# An antibody Fv against a Thermoprotei CRM domain-containing protein

The target is a CRM domain-containing protein from Thermoprotei: MSSEKEFRRKLERRDVNRIMSTEKAVIRIGVKGLTEGLLNEIKRQLNARGVIKIRVLKSVREKITEEDLKEFLRKINARIISRRGYVYLVAKT

The starting Fv, numbered sequentially along each chain: VH: EVQLQQSGAELVRPGSSVKISCKGSGYSVSLSLTNWVKQRPGQGLEWIGQINWYFLKANYNGKFKGKATLTADKSSSTAYMQLSSLTSEDSAVYFCASRRLKTDRPMDFWGQGTSVTVSS VL: DIVLTQSPASLTVSLGQRATISCRASESVSSGGDSFMHWYQQKPGQPPKLLIYRASNLESGIPARFSGSGSRTDFTLTINPVEADDVATYYCQQAMNLPMTFGGGTKLEIK

The two are predicted to dock like this:
């Protein structure tokens, strides 16, 4: 039981890592920041795709923290499930 | 090969409950969504809701809130739908349909369907 | 909720002819250059089968005589030429907003 549970968790992490390394970001956050328009687009893309990658561009990564993004995404019942640098894997709960 | 295997046909009485299973194999469920769809005899398709395997959270069509309850068991890769307080309006075929994450396809794998007949 | 209106409800064509099925959405189902409208075929006693995803992309294993077009609110499924195996009911489905919704279906028959 415990080794089967560990194996399933390893497979889950492998799937996340594969997505994070191979898929392109659908949403890019730039100088306009965390706008209502961006939130609505994220909501539409999550409804349509289930999970998406969001990239915070170099120009704003010092201004937009992970906590800012979490608060922003909470408005549409979405959560960060993985992070690699300034790329976030986001799913709707 | 990807398969969604549903539990067998149910003949039940009004006012009772039924629980339908949908076991996935041949793919990882971990980041997928399982949808449930109702089809009454000779009629169209109606989306009941979906369950997210990562968070084990369901989202429902408001029409089915209080009627359907969606759950999932990661260890057996099995999703469940419970229908409560059954009436003749609940007599239908119920499908599970999987959506693989990071594909642009909405429901590319479907179970065979489970017939529920509510008879007094 | 986004309402999908399919027309016609029933369509009879001769073998080798073109069949055209329309789906109109009550709100745009397009965003970010993608249209989240999908088409399914369903034969009696079977689950639906995906034909076209995101308006115009042919699913693997589906014959090239099936094609899809449209954007925003107006979408079309085309079968050309129609073959005997195409006798089925066809449904459009939007995944832009929850709840996901289906069109009422179009039953295709051969003369």
């Amino acid at each position: 039981m415990s080794s089967e549970k560990e194996f399933r968790r390893k497979l889950e992490r492998r799937d996340v890592n594969r997505i994070m390394s191979t898929e392109k970001a659908v949403i890019r956050i730039g100088v306009k920041g965390l706008t209502e328009g961006l939130l609505n687009e994220i909501k539409r893309q999550l409804n349509a795709r289930g999970v998406i990658k969001i990239r915070v561009l170099k120009s704003v990564r010092e201004k937009i923290t992970e906590e800012d993004l979490k608060e922003f995404l909470r408005k549409i019942n979405a959560r960060i499930i993985s992070r690699r640098g300034y790329v976030y894997l986001v799913a709707k709960t | 090969e990807v398969q969604l295997q549903q539990s067998g046909a149910e003949l039940v009485r009004p006012g009772s409950s039924v629980k339908i299973s949908c076991k996935g194999s041949g793919y990882s469920v971990s980041l997928s969504l399982t949808n449930w769809v109702k089809q009454r005899p000779g009629q169209g398709l109606e989306w009941i809701g979906q369950i997210n395997w990562y968070f084990l959270k369901a989202n429902y069509n408001g029409k089915f809130k209080g009627k359907a309850t969606l759950t999932a068991d990661k260890s057996s890769s099995t999703a469940y739908m419970q229908l409560s307080s059954l009436t003749s309006e609940d007599s239908a075929v119920y499908f599970c349909a999987s959506r693989r994450l990071k594909t642009d396809r909405p429901m590319d794998f479907w179970g065979q369907g489970t017939s529920v007949t509510v008879s007094s | 909720d986004i309402v999908l209106t399919q027309s016609p409800a029933s369509l009879t064509v001769s073998l080798g002819q073109r069949a055209t099925i329309s789906c109109r959405a009550s709100e745009s189902v397009s965003s970010g250059g993608d249209s989240f409208m999908h088409w399914y075929q369903q034969k009696p006693g079977q689950p639906p089968k995906l034909l076209i995803y995101r308006a115009s992309n042919l699913e693997s294993g589906i014959p090239a005589r099936f094609s899809g077009s449209g954007s925003r609110t107006d979408f079309t499924l085309t079968i050309n030429p129609v073959e005997a195996d195409d006798v089925a009911t066809y449904y459009c489905q939007q995944a832009m907003n929850l709840p996901m919704t289906f069109g009422g279906g179009t039953k295709l028959e051969i003369k």

Every structure and outcome here is a computed prediction, with no assay behind it.

## CDR-H2 and neighboring loops

We begin with leucine in place of heavy-chain Phe55, whose ring lies against target Arg79, Ile81, Ala91, Lys92 and Thr93. The calculation strongly disfavors this variant. No reliable pose emerges, suggesting that leucine cannot cover this broad patch.

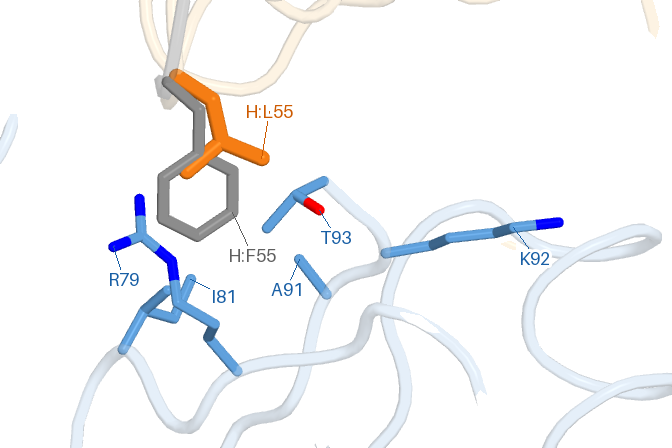
Leucine in place of heavy-chain Phe55, overlaid on the parent's pose near target Arg79 and Ile81 (old side chain gray, new orange, target blue). Here and below, any dashes link polar atoms that lie close in one sampled model; some don't hold up in repeat predictions, and the text doesn't count them.

Next, aspartate replaces heavy-chain Ser28, which hydrogen-bonds to target Asp15, and isoleucine replaces heavy-chain Lys57, which grazes target Thr93. The pair comes out far behind in the prediction, with no dependable pose. Repulsion from Asp15 is plausible, though either mutation could be responsible.

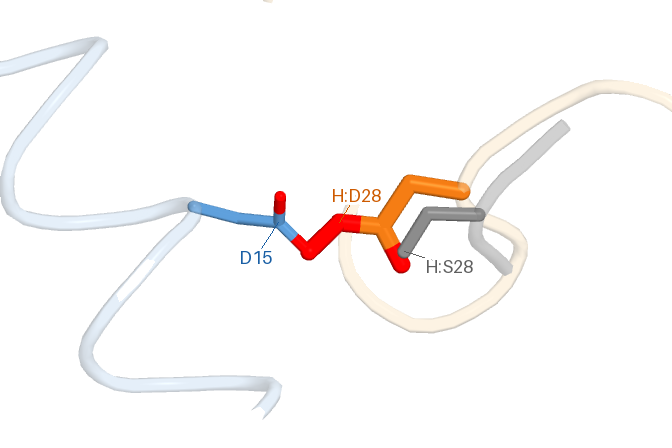
Aspartate in place of heavy-chain Ser28, with target Asp15.

Now take aspartate in place of light-chain Asn97, a CDR-L3 residue that brushes target Asn47. The prediction is essentially unchanged, so the parent stays. The aspartate only skims target Arg44, while light-chain Asp34 loses its salt bridge to target Arg49.

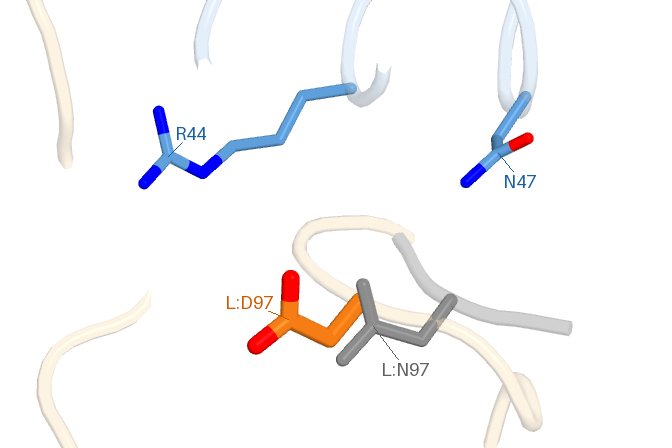
Aspartate in place of light-chain Asn97, with target Arg44 and Asn47.

Threonine in place of heavy-chain Ser28, the partner of target Asp15, comes with glutamine in place of heavy-chain Phe55 on the target's Ile81 patch. This variant underperforms badly in silico and finds no convincing pose. Losing the ring is the likelier cause, given the leucine result.

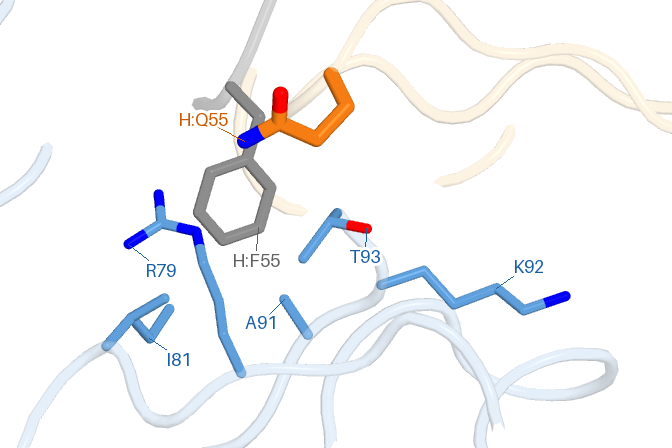
Glutamine in place of heavy-chain Phe55, with target Arg79, Ile81 and Thr93.

## CDR-L3 and the target's helices

Consider serine in place of light-chain Met96, which rests on target Arg44 and makes a backbone hydrogen bond with target Asn47. The calculation strongly favors it, and it becomes the parent. The Asn47 bond survives and the packing goes. Contacts alone do not explain the gain; perhaps a smaller residue lets the loop settle.

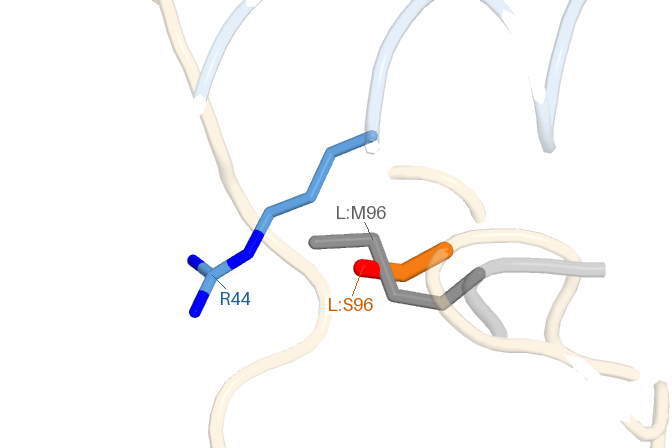
Serine in place of light-chain Met96, with target Arg44.

We put lysine in place of heavy-chain Arg99, now barely reaching target Arg49 and Val51, and aspartate in place of light-chain Asn97, loosely beside target Arg44 and Asn47. The variant outperforms in silico, and both mutations carry forward. Lys99 packs against Arg49, and Asp97 forms a salt bridge with Arg44. That pairing probably helps, but aspartate alone was neutral earlier, so credit remains uncertain.

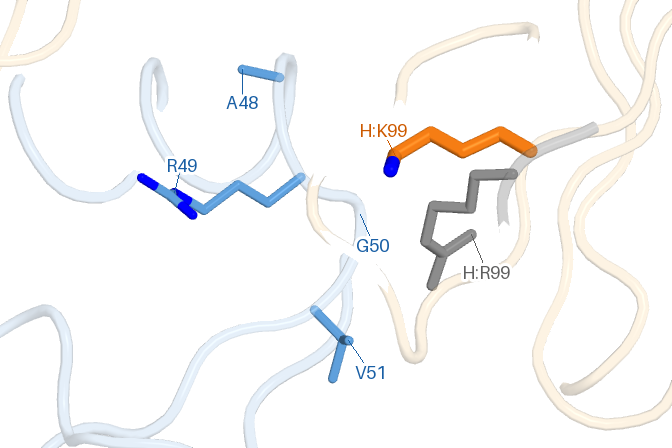
Lysine in place of heavy-chain Arg99, with target Arg49 and Val51.

In CDR-H1, aspartate replaces heavy-chain Ser28, bonded to target Asp15, and isoleucine replaces heavy-chain Leu31, packed on target Asp15 and Val16. These come out behind in the prediction. Ile31 trades Val16 for target Ile19, while Asp28 sets one negative charge beside another, a likely cost.

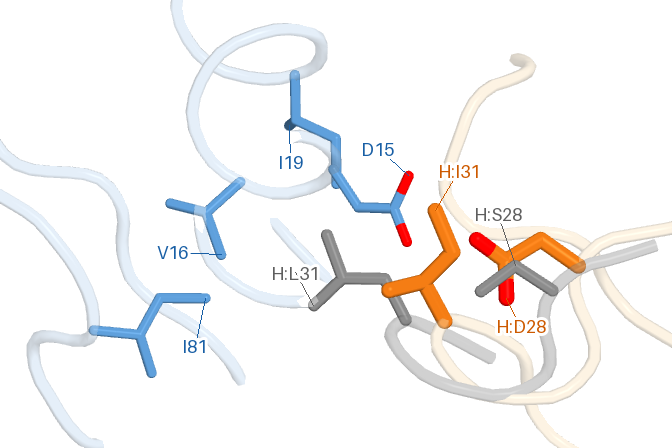
Isoleucine and aspartate in place of heavy-chain Leu31 and Ser28, with target Asp15, Val16 and Ile19.

What about arginine in place of light-chain Ser96, which in this parent hydrogen-bonds to target Arg44 as well as Asn47? It is heavily disfavored by the calculation. It presses against the like-charged Arg44, and light-chain Ser28 and Ser30 lose their backbone bonds to that residue. Charge and bulk probably both hurt.

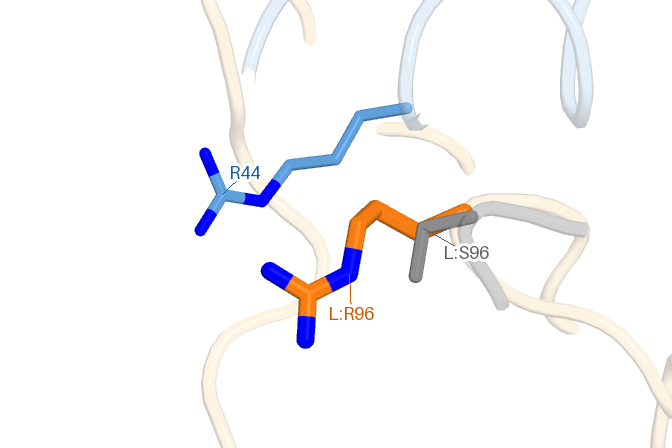
Arginine in place of light-chain Ser96, with target Arg44.

## Heavy-chain loops and the charged rim

Tyrosine takes the place of heavy-chain Leu31, on target Asp15 and Val16, and aspartate that of heavy-chain Leu33, just touching target Gly50. In silico, the variant underperforms by a wide margin. Tyr31 holds no stable contact, Asp33 still grazes Gly50, and heavy-chain Lys74 loses its salt bridge to target Glu12. The loop appears to shift.

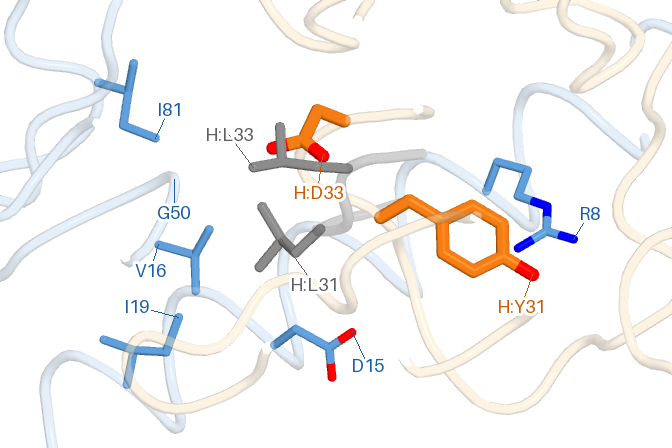
Tyrosine and aspartate in place of heavy-chain Leu31 and Leu33, with target Asp15, Val16 and Gly50.

Next comes histidine in place of heavy-chain Lys57, which lies on target Thr93 near target Arg79, with glutamine in place of heavy-chain Lys99, which lies on target Arg49. The pair comes out ahead in the prediction and becomes the parent. His57 keeps Thr93, and Gln99 hydrogen-bonds to the backbone of target Ala48. Both remove positive charge near arginines, which may explain their joint benefit.

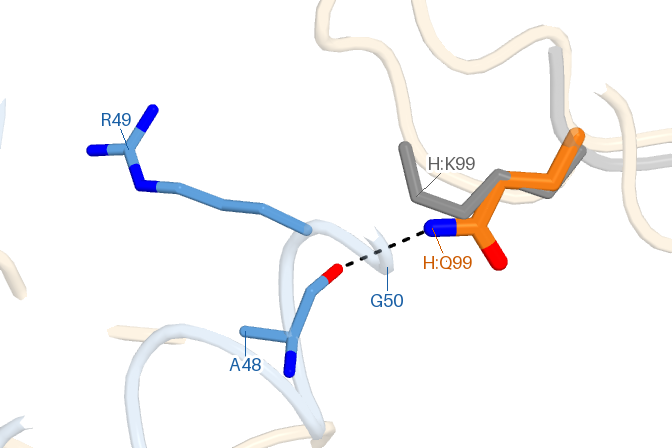
Glutamine in place of heavy-chain Lys99, with target Ala48 and Arg49.

In CDR-L1, we try aspartate in place of light-chain Ser31, which packs on target Arg44 and has a backbone bond with target Gln45. The calculation disfavors it. Asp31 gains a salt bridge to Arg44 but sits against target Glu41, and light-chain Ser96 loses its Arg44 bond. Those costs apparently outweigh the bridge.

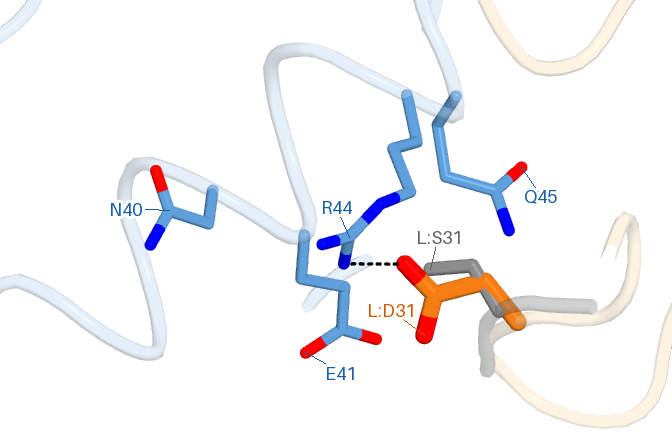
Aspartate in place of light-chain Ser31, with target Glu41, Arg44 and Gln45.

Now put histidine in place of heavy-chain Phe55, spread over the target's Ile81 patch. The variant falls far behind in the prediction. Histidine keeps target Arg79 and Thr93 but loses Ile81, Ala91 and Lys92, suggesting that a smaller, more polar ring is insufficient.

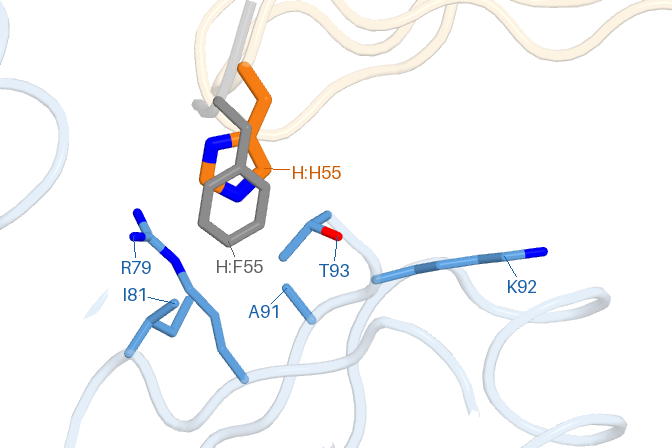
Histidine in place of heavy-chain Phe55, with target Arg79, Ile81 and Ala91.

## Around target Ala48, Gly50 and Ile81

Threonine replaces light-chain Ala95, which packs on target Ala48 and bonds to it backbone to backbone, while tryptophan replaces light-chain Ser96, bonded to target Arg44 and Asn47. Together they underperform severely in silico. Trp96 packs on Arg44 and Ala48, but both positions lose their hydrogen bonds, probably through crowding.

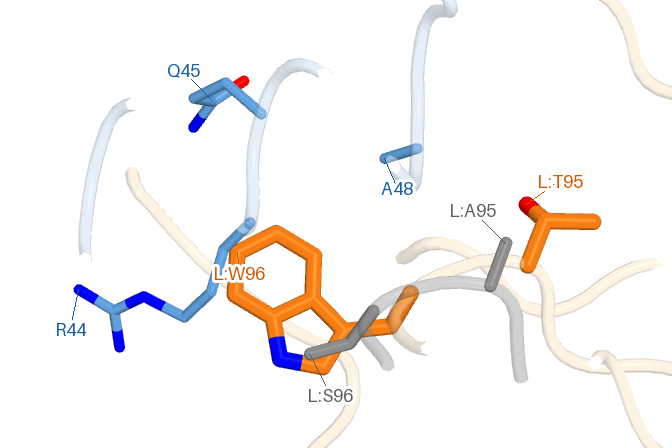
Threonine and tryptophan in place of light-chain Ala95 and Ser96, with target Arg44 and Ala48.

We turn to asparagine in place of heavy-chain Tyr54, which leans on target Ile81. This comes out behind in the prediction. Asparagine leaves Ile81 and merely brushes target Glu12, so the lost hydrophobic contact presumably matters.

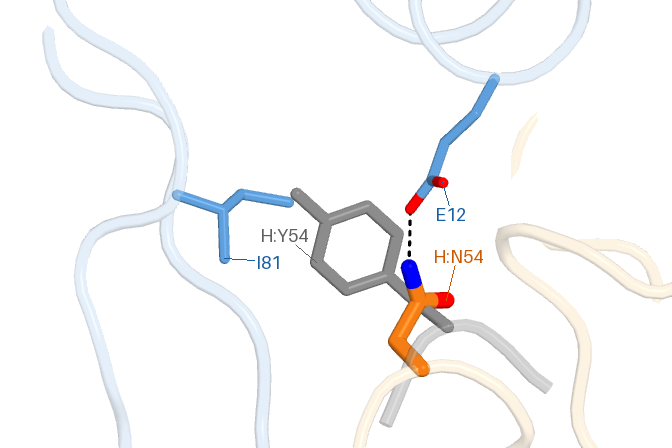
Asparagine in place of heavy-chain Tyr54, with target Glu12 and Ile81.

Then take glycine in place of heavy-chain Leu33, which scarcely contacts target Gly50. It is strongly disfavored by the calculation. Glycine makes no lasting contact, and heavy-chain Leu31 comes off target Asp15 and Val16. Leu33 may support the loop's shape, which would also fit the earlier aspartate variant.

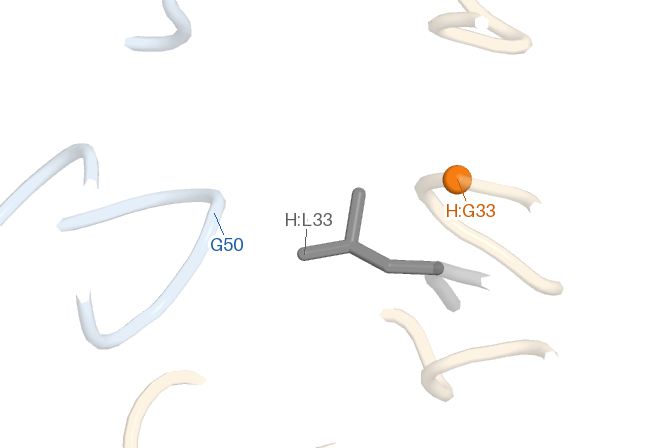
Glycine in place of heavy-chain Leu33, with target Gly50.

Tryptophan goes in place of light-chain Arg54, near the like-charged target Arg49, and phenylalanine in place of light-chain Ser96, bonded to target Arg44 and Asn47. The variant lands far behind in the prediction. Trp54 packs on target Ala48 and Arg49, while Phe96 swaps its hydrogen bonds for packing on Arg44. Bulk at 96 is again the suspect, leaving Trp54's own effect unknown.

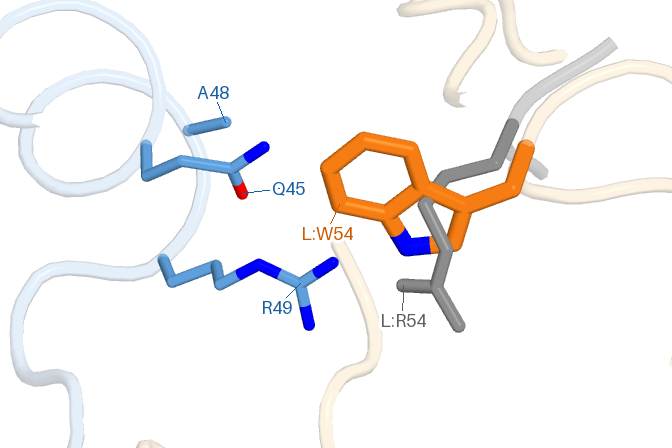
Tryptophan in place of light-chain Arg54, with target Ala48 and Arg49.

Next is phenylalanine in place of heavy-chain Leu101, on target Gly50 and Val51, with threonine in place of light-chain Ser96, the partner of target Arg44 and Asn47. The calculation rates it about level, and the parent is retained. Both keep those contacts, and Phe101 adds a backbone bond with target Lys24. Threonine's small size and hydroxyl likely let it imitate serine.

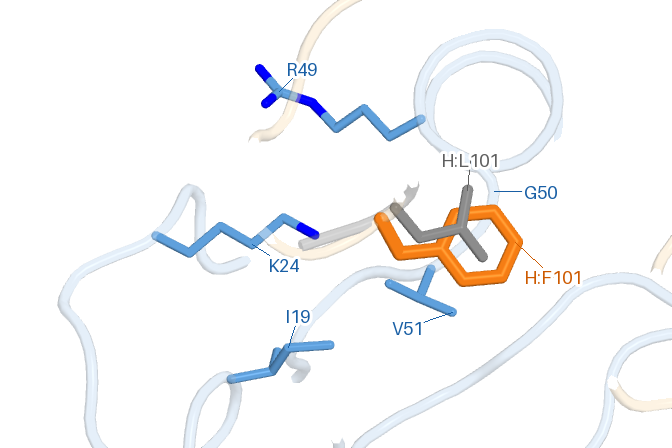
Phenylalanine in place of heavy-chain Leu101, with target Lys24, Gly50 and Val51.

Arginine replaces heavy-chain Asp104, salt-bridged to target Arg49, and threonine replaces light-chain Gly32, faintly touching target Glu41 and Gln45. The pair greatly underperforms in silico, with no trustworthy pose. Turning attraction into repulsion is the probable cause, although the glycine may matter too.

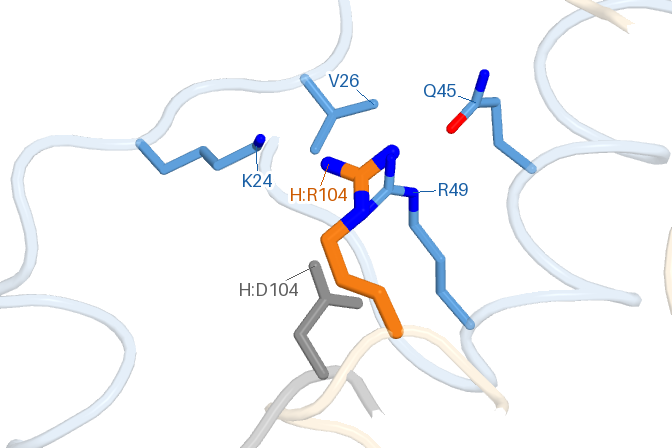
Arginine in place of heavy-chain Asp104, overlaid on the parent's pose near target Arg49.

## What the target wants

The best design carries heavy-chain His57 and Gln99 with light-chain Ser96 and Asp97. It comes out far ahead of the start in the prediction, with a confidently modelled interface.

Its sequence is: VH: EVQLQQSGAELVRPGSSVKISCKGSGYSVSLSLTNWVKQRPGQGLEWIGQINWYFLHANYNGKFKGKATLTADKSSSTAYMQLSSLTSEDSAVYFCASQRLKTDRPMDFWGQGTSVTVSS VL: DIVLTQSPASLTVSLGQRATISCRASESVSSGGDSFMHWYQQKPGQPPKLLIYRASNLESGIPARFSGSGSRTDFTLTINPVEADDVATYYCQQASDLPMTFGGGTKLEIK

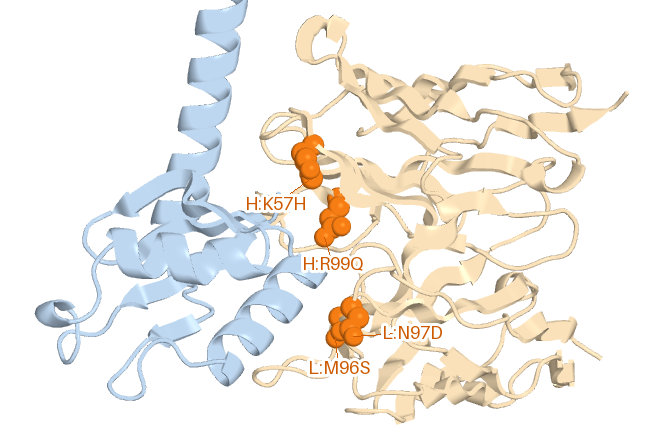
The final complex, with target pale blue, binder pale orange and changed side chains as orange spheres.

The predictions favor large aromatics on the target's Ile81 patch: heavy-chain Phe55 above all, with Tyr54 beside it. They favor keeping heavy-chain Leu31 against target Val16, and Leu33 as its likely support.

At target Arg44, they favor a small hydroxyl residue at light-chain 96, with Asp97 supplying a salt bridge. Around target Arg49 and Arg79, the preferred arrangement keeps heavy-chain Asp104 and has neutral polar residues at heavy-chain 57 and 99, though these were tested only in pairs.

They disfavor bulk at light-chain 96, smaller or more polar residues at heavy-chain 55, added positive charge facing target arginines, and acids beside target Asp15 or Glu41, even where a new salt bridge is on offer.